# Minibinder variants against a Bacillales Nudix hydrolase domain protein

The target was a Nudix hydrolase domain-containing protein from Bacillales, possibly a single domain of the full protein.

Target sequence: MTMLVKYVITSGAVVMNTNGEILLKKDPKRGWELPGGQVEEGEAFQETVIREVKEETGIDIEVLSFCGVSQEISNHICNMWWLAKALNDETKTSEESLEVVFCDVEEALYRMGNENFRQELCQCLKKGEHPFCFSY

Starting design, a 65-residue minibinder: MTNQEALDKAERYLEAMRTAETNEEVGNALRRQLPEIQKLQHSGDPKYEARGEEIAKALMEILMQ

A model of the two together, with the target as the first chain:
């Protein structure tokens, strides 16, 4: 019988435009990552990802499907991942997002220095293997 | 753990998601059921693979509401 710990739940997305490019933001501490954030009380998970993407990047989205979960064991975080399409192209930066870009998948993987973030992106793109699950 | 045990756990956690009252409860059910669904999907047994796909579909319908 495993003792349950409290987990923070997040909701993030691979956001694609009509050119097949994906949306990345540069966090001041974590570097290049997919947009997303913590689910707030009273929010549906899709509402969270829509809100967080808008706040972090200026992009409005339509959520298309659920991809899976990555678990950050030592941080006690359960990250939910979604596929979404971008509804506009007018990006915005902020204190939490130093740079915001659409880039192709190869460039995104190059920019993301964190191997686990790259794995999250790769797993989101393998639609035939959804829902995915892995931990780090 | 057998394929039948994985199926039983996946179904139990799917129901737990339907009745969950907090995001923590949903997250715990989700992270516990997904490994079992993946086990079924890769079991090599067509019966259990089909059940894994059915549960995955039901899960996605819940999450897309």

The site on the target centred on a hydrophobic surface formed by the strand residues Phe66, Val69, Met80 and Trp82, with Phe45 from a helix. Around it lay Gln46, Gln71, Cys78, a loop carrying Lys6 and Tyr7, and the stretch from Glu129 to Cys133. The binder faced this site with its second and third helices.

All structures and binding outcomes here were computed, not measured. Each trial was made on, and compared with, the best design up to that point, called the working design.

## 1. L63F

L63F rendered the binder less sticky toward the target in the prediction. Leu63, on binder helix 3, had nestled among the target's Phe45, Phe66, Met80 and Trp82, with a backbone hydrogen bond to Gln46. The variant could not be placed reliably. Phenylalanine is also hydrophobic, so its larger, flat ring was the likely problem. Leu63 stayed.

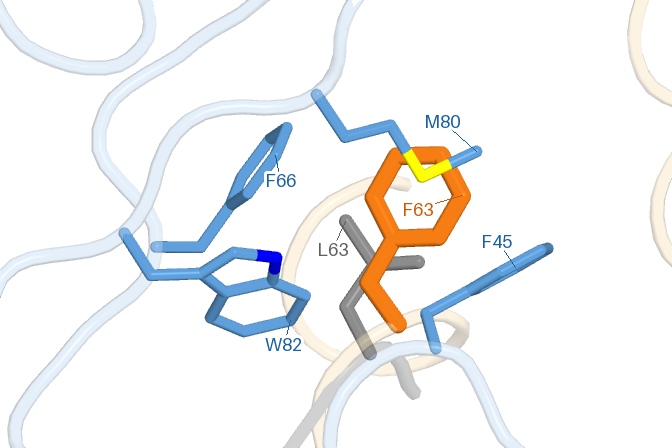
L63F beside target Phe45, Phe66, Met80 and Trp82, with the old side chain gray, the new one orange and the target's residues blue. Only one of the repeated predictions is pictured each time, with dashes for its possible hydrogen bonds; the text follows the consensus of the predictions, so the two can differ.

## 2. L63D

Owing to L63D, the modelled complex weakened greatly. No dependable binding arrangement replaced the one in which the binder's Leu63 had filled the largely aromatic pocket. Aspartate is short and charged, and burying it there would probably cost its hydration without supplying a partner for the charge. The edit was dropped.

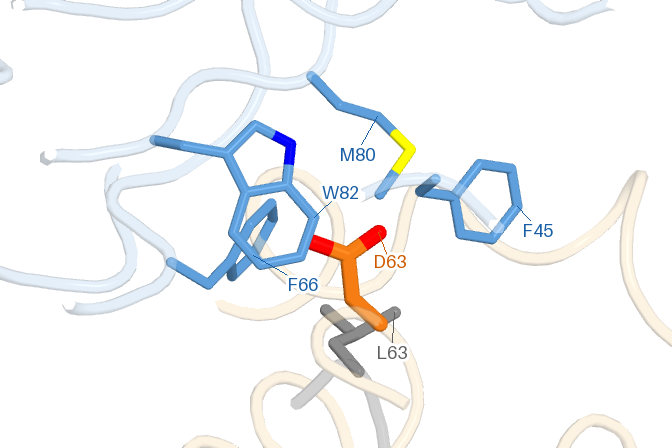
L63D laid onto the working design's pose, with target Phe45, Phe66, Met80 and Trp82.

## 3. E24K

When E24K was made in this binder, predicted binding went down. Glu24, near the start of binder helix 2, had rested against the target's Lys6, whereas the variant's position on the target was uncertain. Reversing the charge may have set one lysine against another. The working design was unchanged.

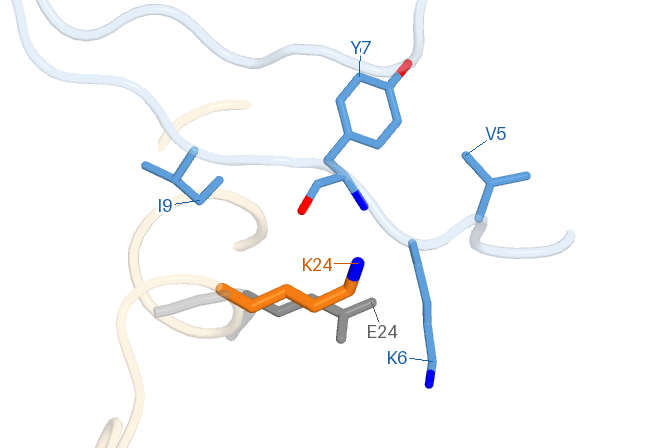
E24K laid onto the working design's pose, with target Val5, Lys6, Tyr7 and Ile9.

## 4. M64Y

M64Y was evaluated, and this binder was predicted to bind more weakly than the working design. Met64, at the end of binder helix 3, had lain across the target's Gln46, Leu64, Ser65 and Trp82, its backbone hydrogen bonded to Gln46. Tyrosine gave no trustworthy model of the complex. A rigid ring perhaps could not follow this surface as flexible methionine did, and Met64 was retained.

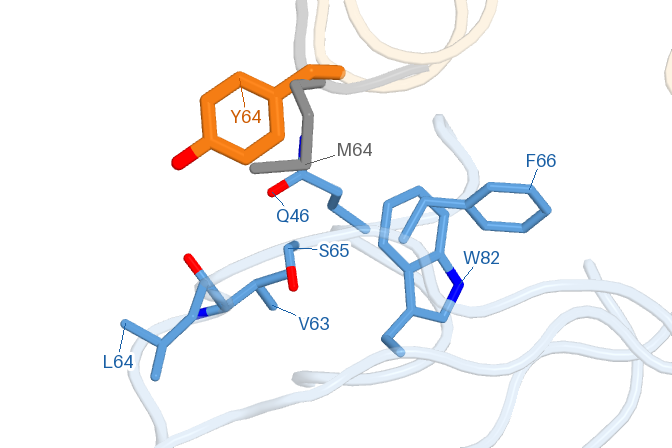
M64Y laid onto the working design's pose, near target Gln46, Leu64, Ser65 and Trp82.

## 5. L63A

L63A left the binder less sticky toward the target, as computed. The variant had no well-defined placement. Alanine keeps the backbone that had bonded to the target's Gln46 but has only a methyl group to offer the pocket, which suggested that the leucine side chain itself mattered. The edit was not kept.

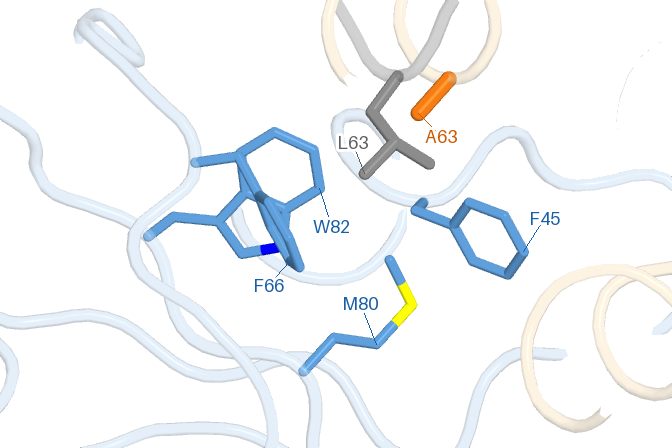
L63A laid onto the working design's pose, with target Phe45, Phe66, Met80 and Trp82.

## 6. R32A

With R32A, the predicted complex stayed about as strong as before. Neither arginine nor alanine at this position on binder helix 2 made a lasting contact with the target, which probably explained the tolerance. Elsewhere, the binder's Met64 picked up the target's Val63, without evident benefit. The working design kept Arg32.

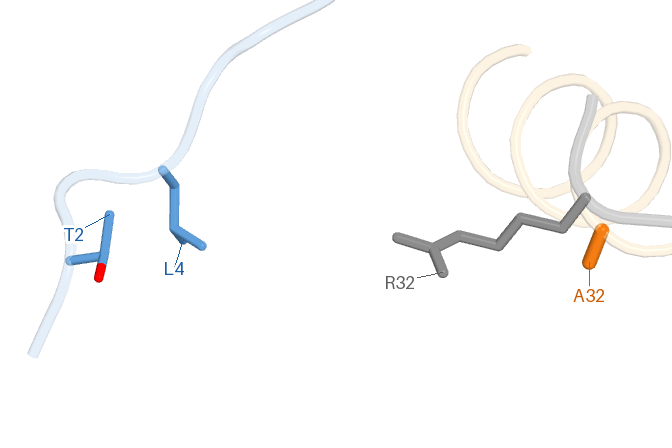
R32A with target Thr2 and Leu4.

## 7. L30A

Making L30A sent predicted binding sharply down. Leu30, on binder helix 2, had covered the target's Phe66, Val69 and Met80, adjoining the pocket occupied by the binder's Leu63. With alanine, the binder could not be docked with confidence, plausibly because the shorter side chain left a gap in the hydrophobic centre of the interface. Leu30 stayed.

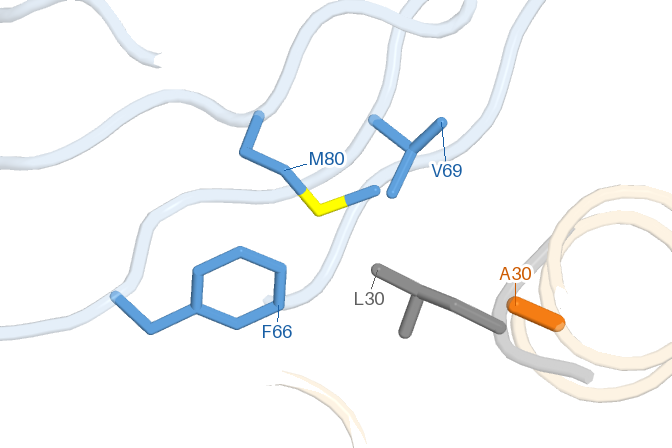
L30A with target Phe66, Val69 and Met80.

## 8. E24Q

On evaluation, the E24Q binder was predicted to bind more strongly than the working design. Gln24 kept glutamate's contact with the target's Lys6 and added a hydrogen bond to the backbone of the target's Tyr7. The binder's Arg31 also gained a contact with the target's Gln71. Glutamine has the same reach as glutamate, but its neutral amide can donate hydrogen bonds as well as accept them, which probably suited this loop. E24Q entered the working design.

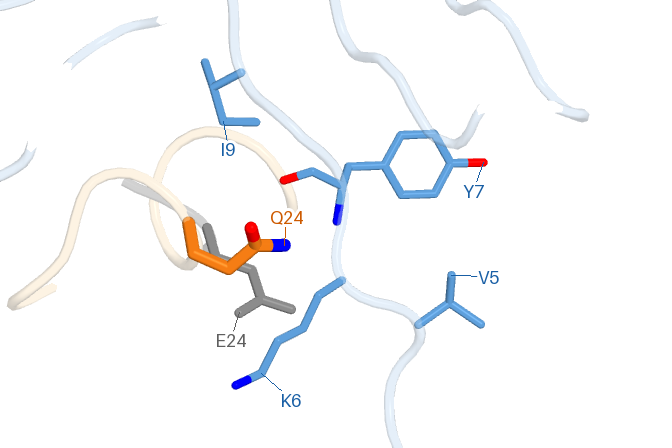
E24Q with target Val5, Lys6, Tyr7 and Ile9.

## 9. L30F

L30F made the modelled binder far less sticky toward the target. Leucine's seat on the target's Phe66, Val69 and Met80 gave way to an unresolved binding mode. Since alanine had also fared badly, the position appeared to need a particular size and shape, with too little room for a ring. The edit was discarded.

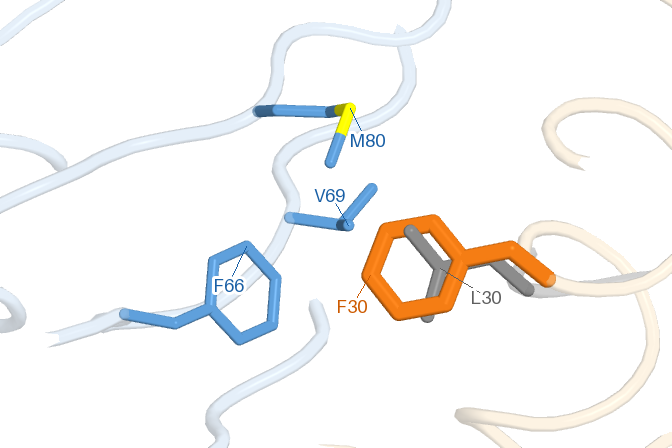
L30F with target Phe66, Val69 and Met80.

## 10. T22Y

Owing to T22Y, the computed complex weakened substantially. Thr22, in the binder loop just before helix 2, had made no persistent target contact, and the variant could not be positioned reliably, so the contacts did not explain the result. Tyrosine may have crowded the target or removed a helix-capping role that threonine often plays. Thr22 remained.

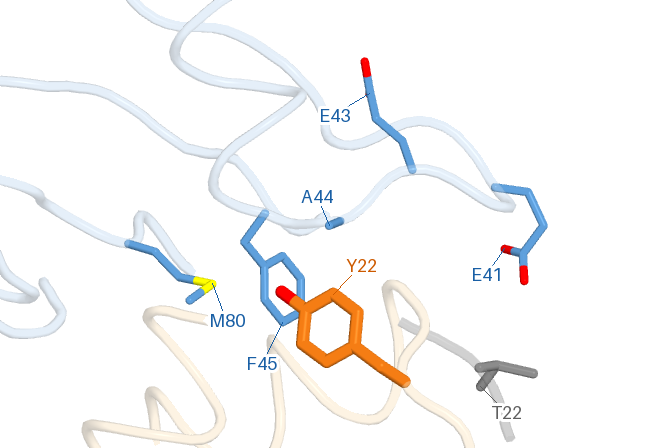
T22Y laid onto the working design's pose, with target Glu41, Glu43, Ala44, Phe45 and Met80.

## 11. Q24V

With Q24V in place, expected binding to the target went down. Valine only grazed the target's Tyr7 and Ile9, giving up glutamine's contact with Lys6 and its hydrogen bond to the Tyr7 backbone. The binder's Arg31 also lost the target's Gln71. A short, nonpolar side chain seemed a poor partner for this loop, and Gln24 was kept.

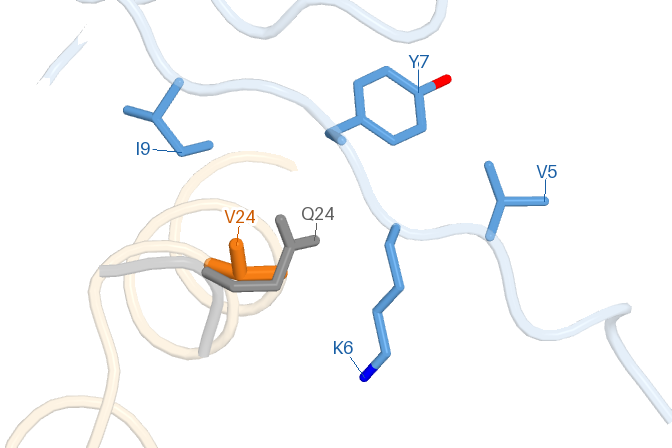
Q24V with target Val5, Lys6, Tyr7 and Ile9.

## 12. R31L

R31L was evaluated, and its predicted binding was stronger than that of the working design. Arg31, on binder helix 2, had leaned on the target's Tyr7 and Gln71. Leucine kept Gln71 and exchanged Tyr7 for the strand residue Cys78, although the binder's Leu30 lost touch with the target's Phe66. A compact, nonpolar side chain probably suited the cysteine and cost less to bury than a charge. R31L was carried forward alongside E24Q.

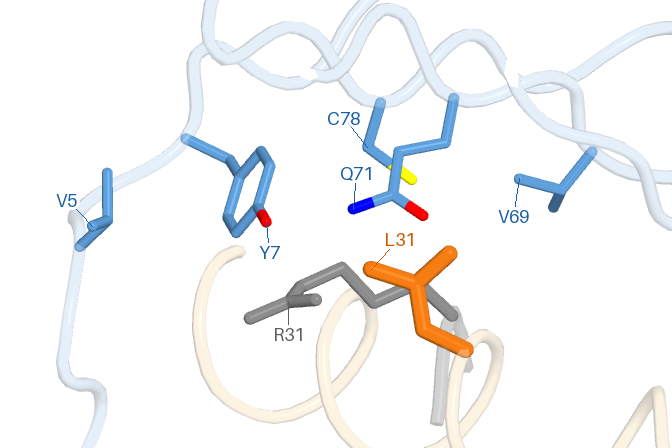
R31L with target Val5, Tyr7, Val69, Gln71 and Cys78.

## 13. L34F

L34F was predicted to render the binder much less sticky toward the target. Leu34, on binder helix 2, had sat against the target's Val69, Pro131 and Cys133. Phenylalanine kept these and reached Phe66 too, but the binder's Leu30 lost the target's Val69, and the binder's Pro35 lost the target's Cys133. The ring apparently made room for itself at its neighbours' expense. Leu34 stayed.

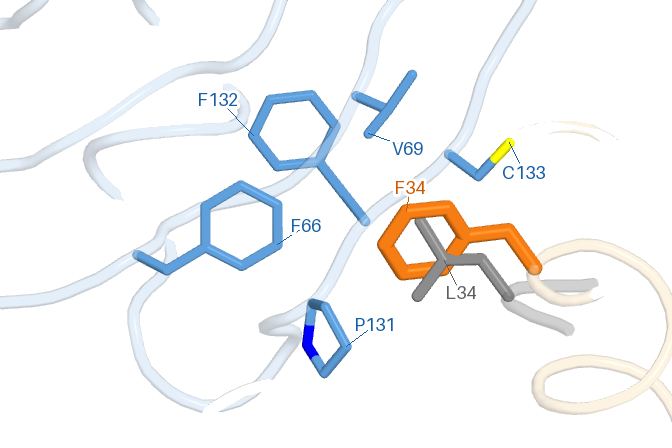
L34F with target Phe66, Val69, Pro131, Phe132 and Cys133.

## 14. M64R

As a result of M64R, the modelled complex weakened. Arginine preserved the backbone hydrogen bond to the target's Gln46 but lost methionine's close fit against the target's Gln46, Val63, Leu64, Ser65 and Trp82. Taken with the tyrosine result, this suggested that the position needed a side chain both flexible and nonpolar. The edit was set aside.

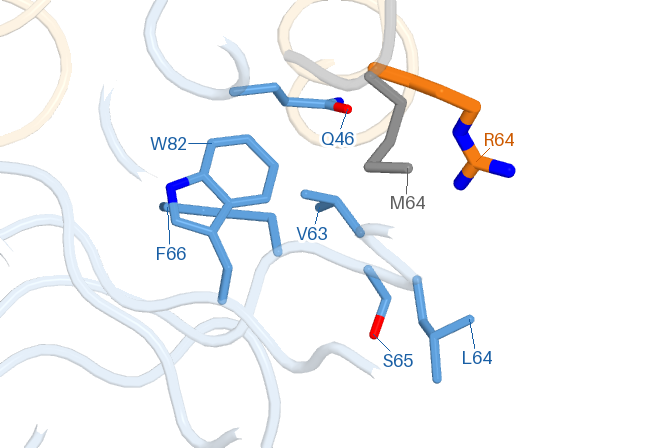
M64R near target Gln46, Val63, Leu64, Ser65 and Trp82.

## 15. L63Y

When L63Y was made, computed binding fell steeply. No credible placement emerged once leucine was gone from the pocket lined by the target's Phe45, Phe66, Met80 and Trp82. Tyrosine likely combined the excess bulk of phenylalanine with a polar group that was costly to bury. The binder's Leu63 was again retained.

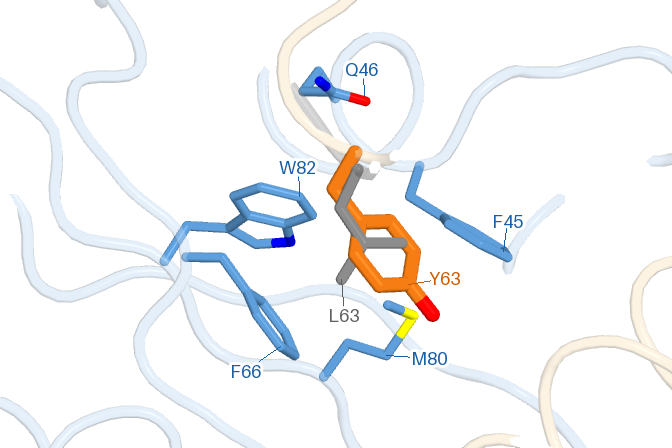
L63Y with target Phe45, Gln46, Phe66, Met80 and Trp82.

## 16. R18K

R18K was evaluated, and this binder was expected to bind about as strongly as the working design. The edit preserved a positive charge on binder helix 1, where neither side chain engaged the target steadily. Elsewhere, the binder's Asn23 traded target Phe45 for Ile9, its Gln38 met target Phe132, and its Leu63 lost the backbone hydrogen bond to target Gln46. These shifts had no clear net effect, and Arg18 stayed.

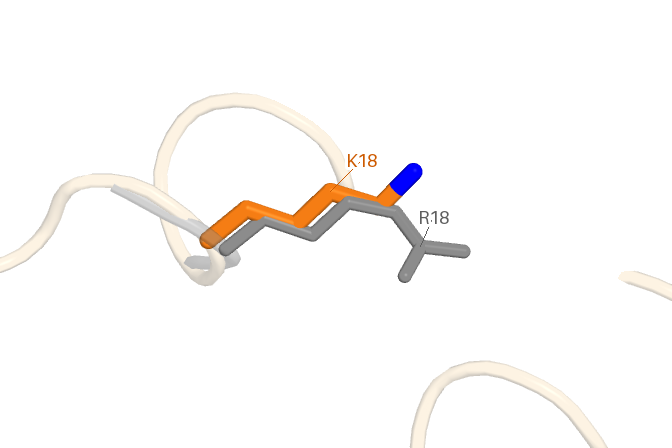
R18K, with no target residue near enough to be drawn.

## 17. Q41K

Q41K rendered the binder stickier toward the target in the prediction. Gln41, on binder helix 2, had only brushed the target's His130, whereas lysine formed a hydrogen bond to that residue's backbone. The binder's Gln38 also gained hydrogen bonds to the backbone of the target's Glu129 and Pro131. Lysine's longer reach and charged tip may have helped settle the helix against this loop. Q41K joined the working design.

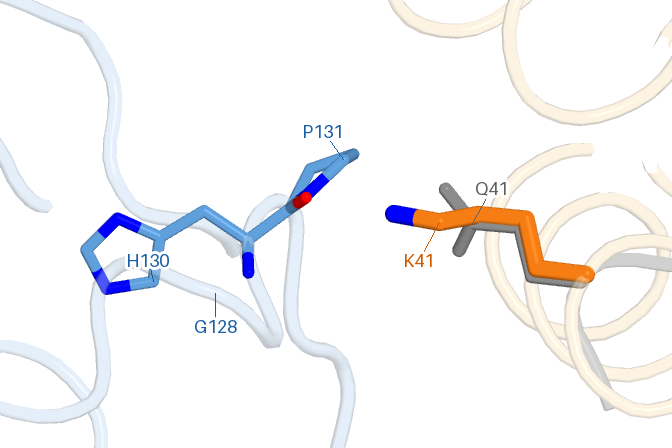
Q41K with target Gly128, His130 and Pro131.

## 18. Q24I

Owing to Q24I, the predicted complex weakened. Isoleucine touched the target's Leu4 but lost the contact with Lys6 and the hydrogen bond to the Tyr7 backbone. As with valine, a nonpolar contact seemed unable to make up for that bond. The binder kept Gln24.

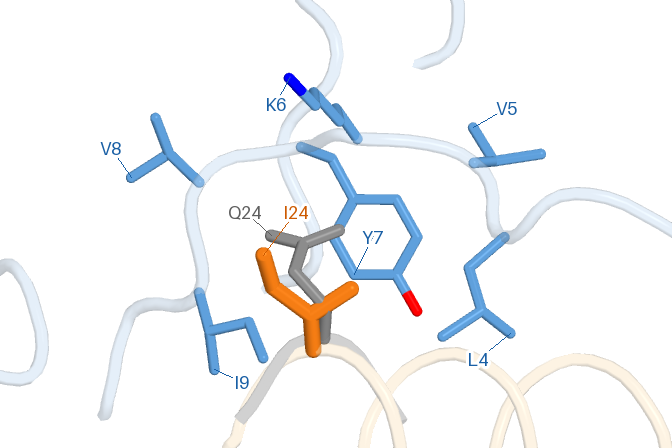
Q24I near target Leu4, Lys6, Tyr7 and Ile9.

## The final design

The best design overall carried E24Q/R31L/Q41K. It was predicted to bind far better than the start, and its interface was modelled with confidence.

Final sequence: MTNQEALDKAERYLEAMRTAETNQEVGNALLRQLPEIQKLKHSGDPKYEARGEEIAKALMEILMQ

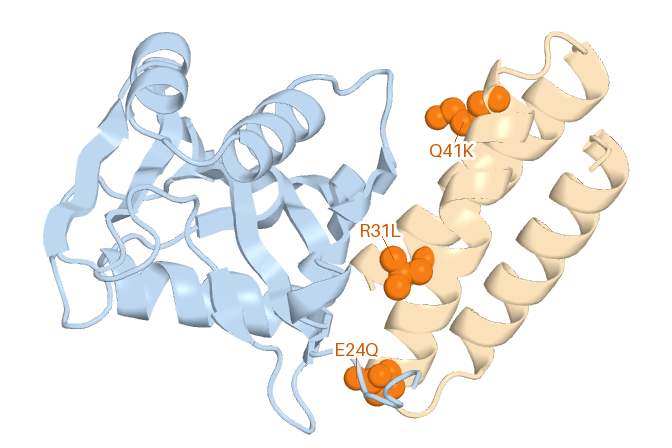
The whole final complex, with the target pale blue, the binder pale orange and the side chains changed by E24Q/R31L/Q41K as orange spheres.

## What this target wanted from a binder

The predictions favored a closely fitted hydrophobic centre. Binder Leu63 filled the pocket of target Phe45, Phe66, Met80 and Trp82, while binder Leu30 and Leu34 continued the cover across target Val69 to Pro131 and Cys133. Beside them, leucine was preferred to arginine at binder position 31, facing target Gln71 and Cys78, and methionine to tyrosine or arginine at position 64. Binder Asn23, Val26, Pro35, Ala56, Leu59 and Met60 also touched the target in the final design, but their preferences went untested.

At the edges, the predictions favored long polar side chains able to hydrogen bond to the backbone of target loops: binder Gln24 to target Tyr7, and binder Lys41 to target His130, accompanied by bonds from the unedited binder Gln38. The edits at binder positions 18 and 32, which lacked steady contacts, made little difference.

The changes to avoid in the binder, by these predictions, were aromatic rings at positions 30, 34, 63 and 64, alanine at 30 or 63, aspartate at 63, arginine at 64, lysine or branched nonpolar residues at 24, and tyrosine at loop position 22.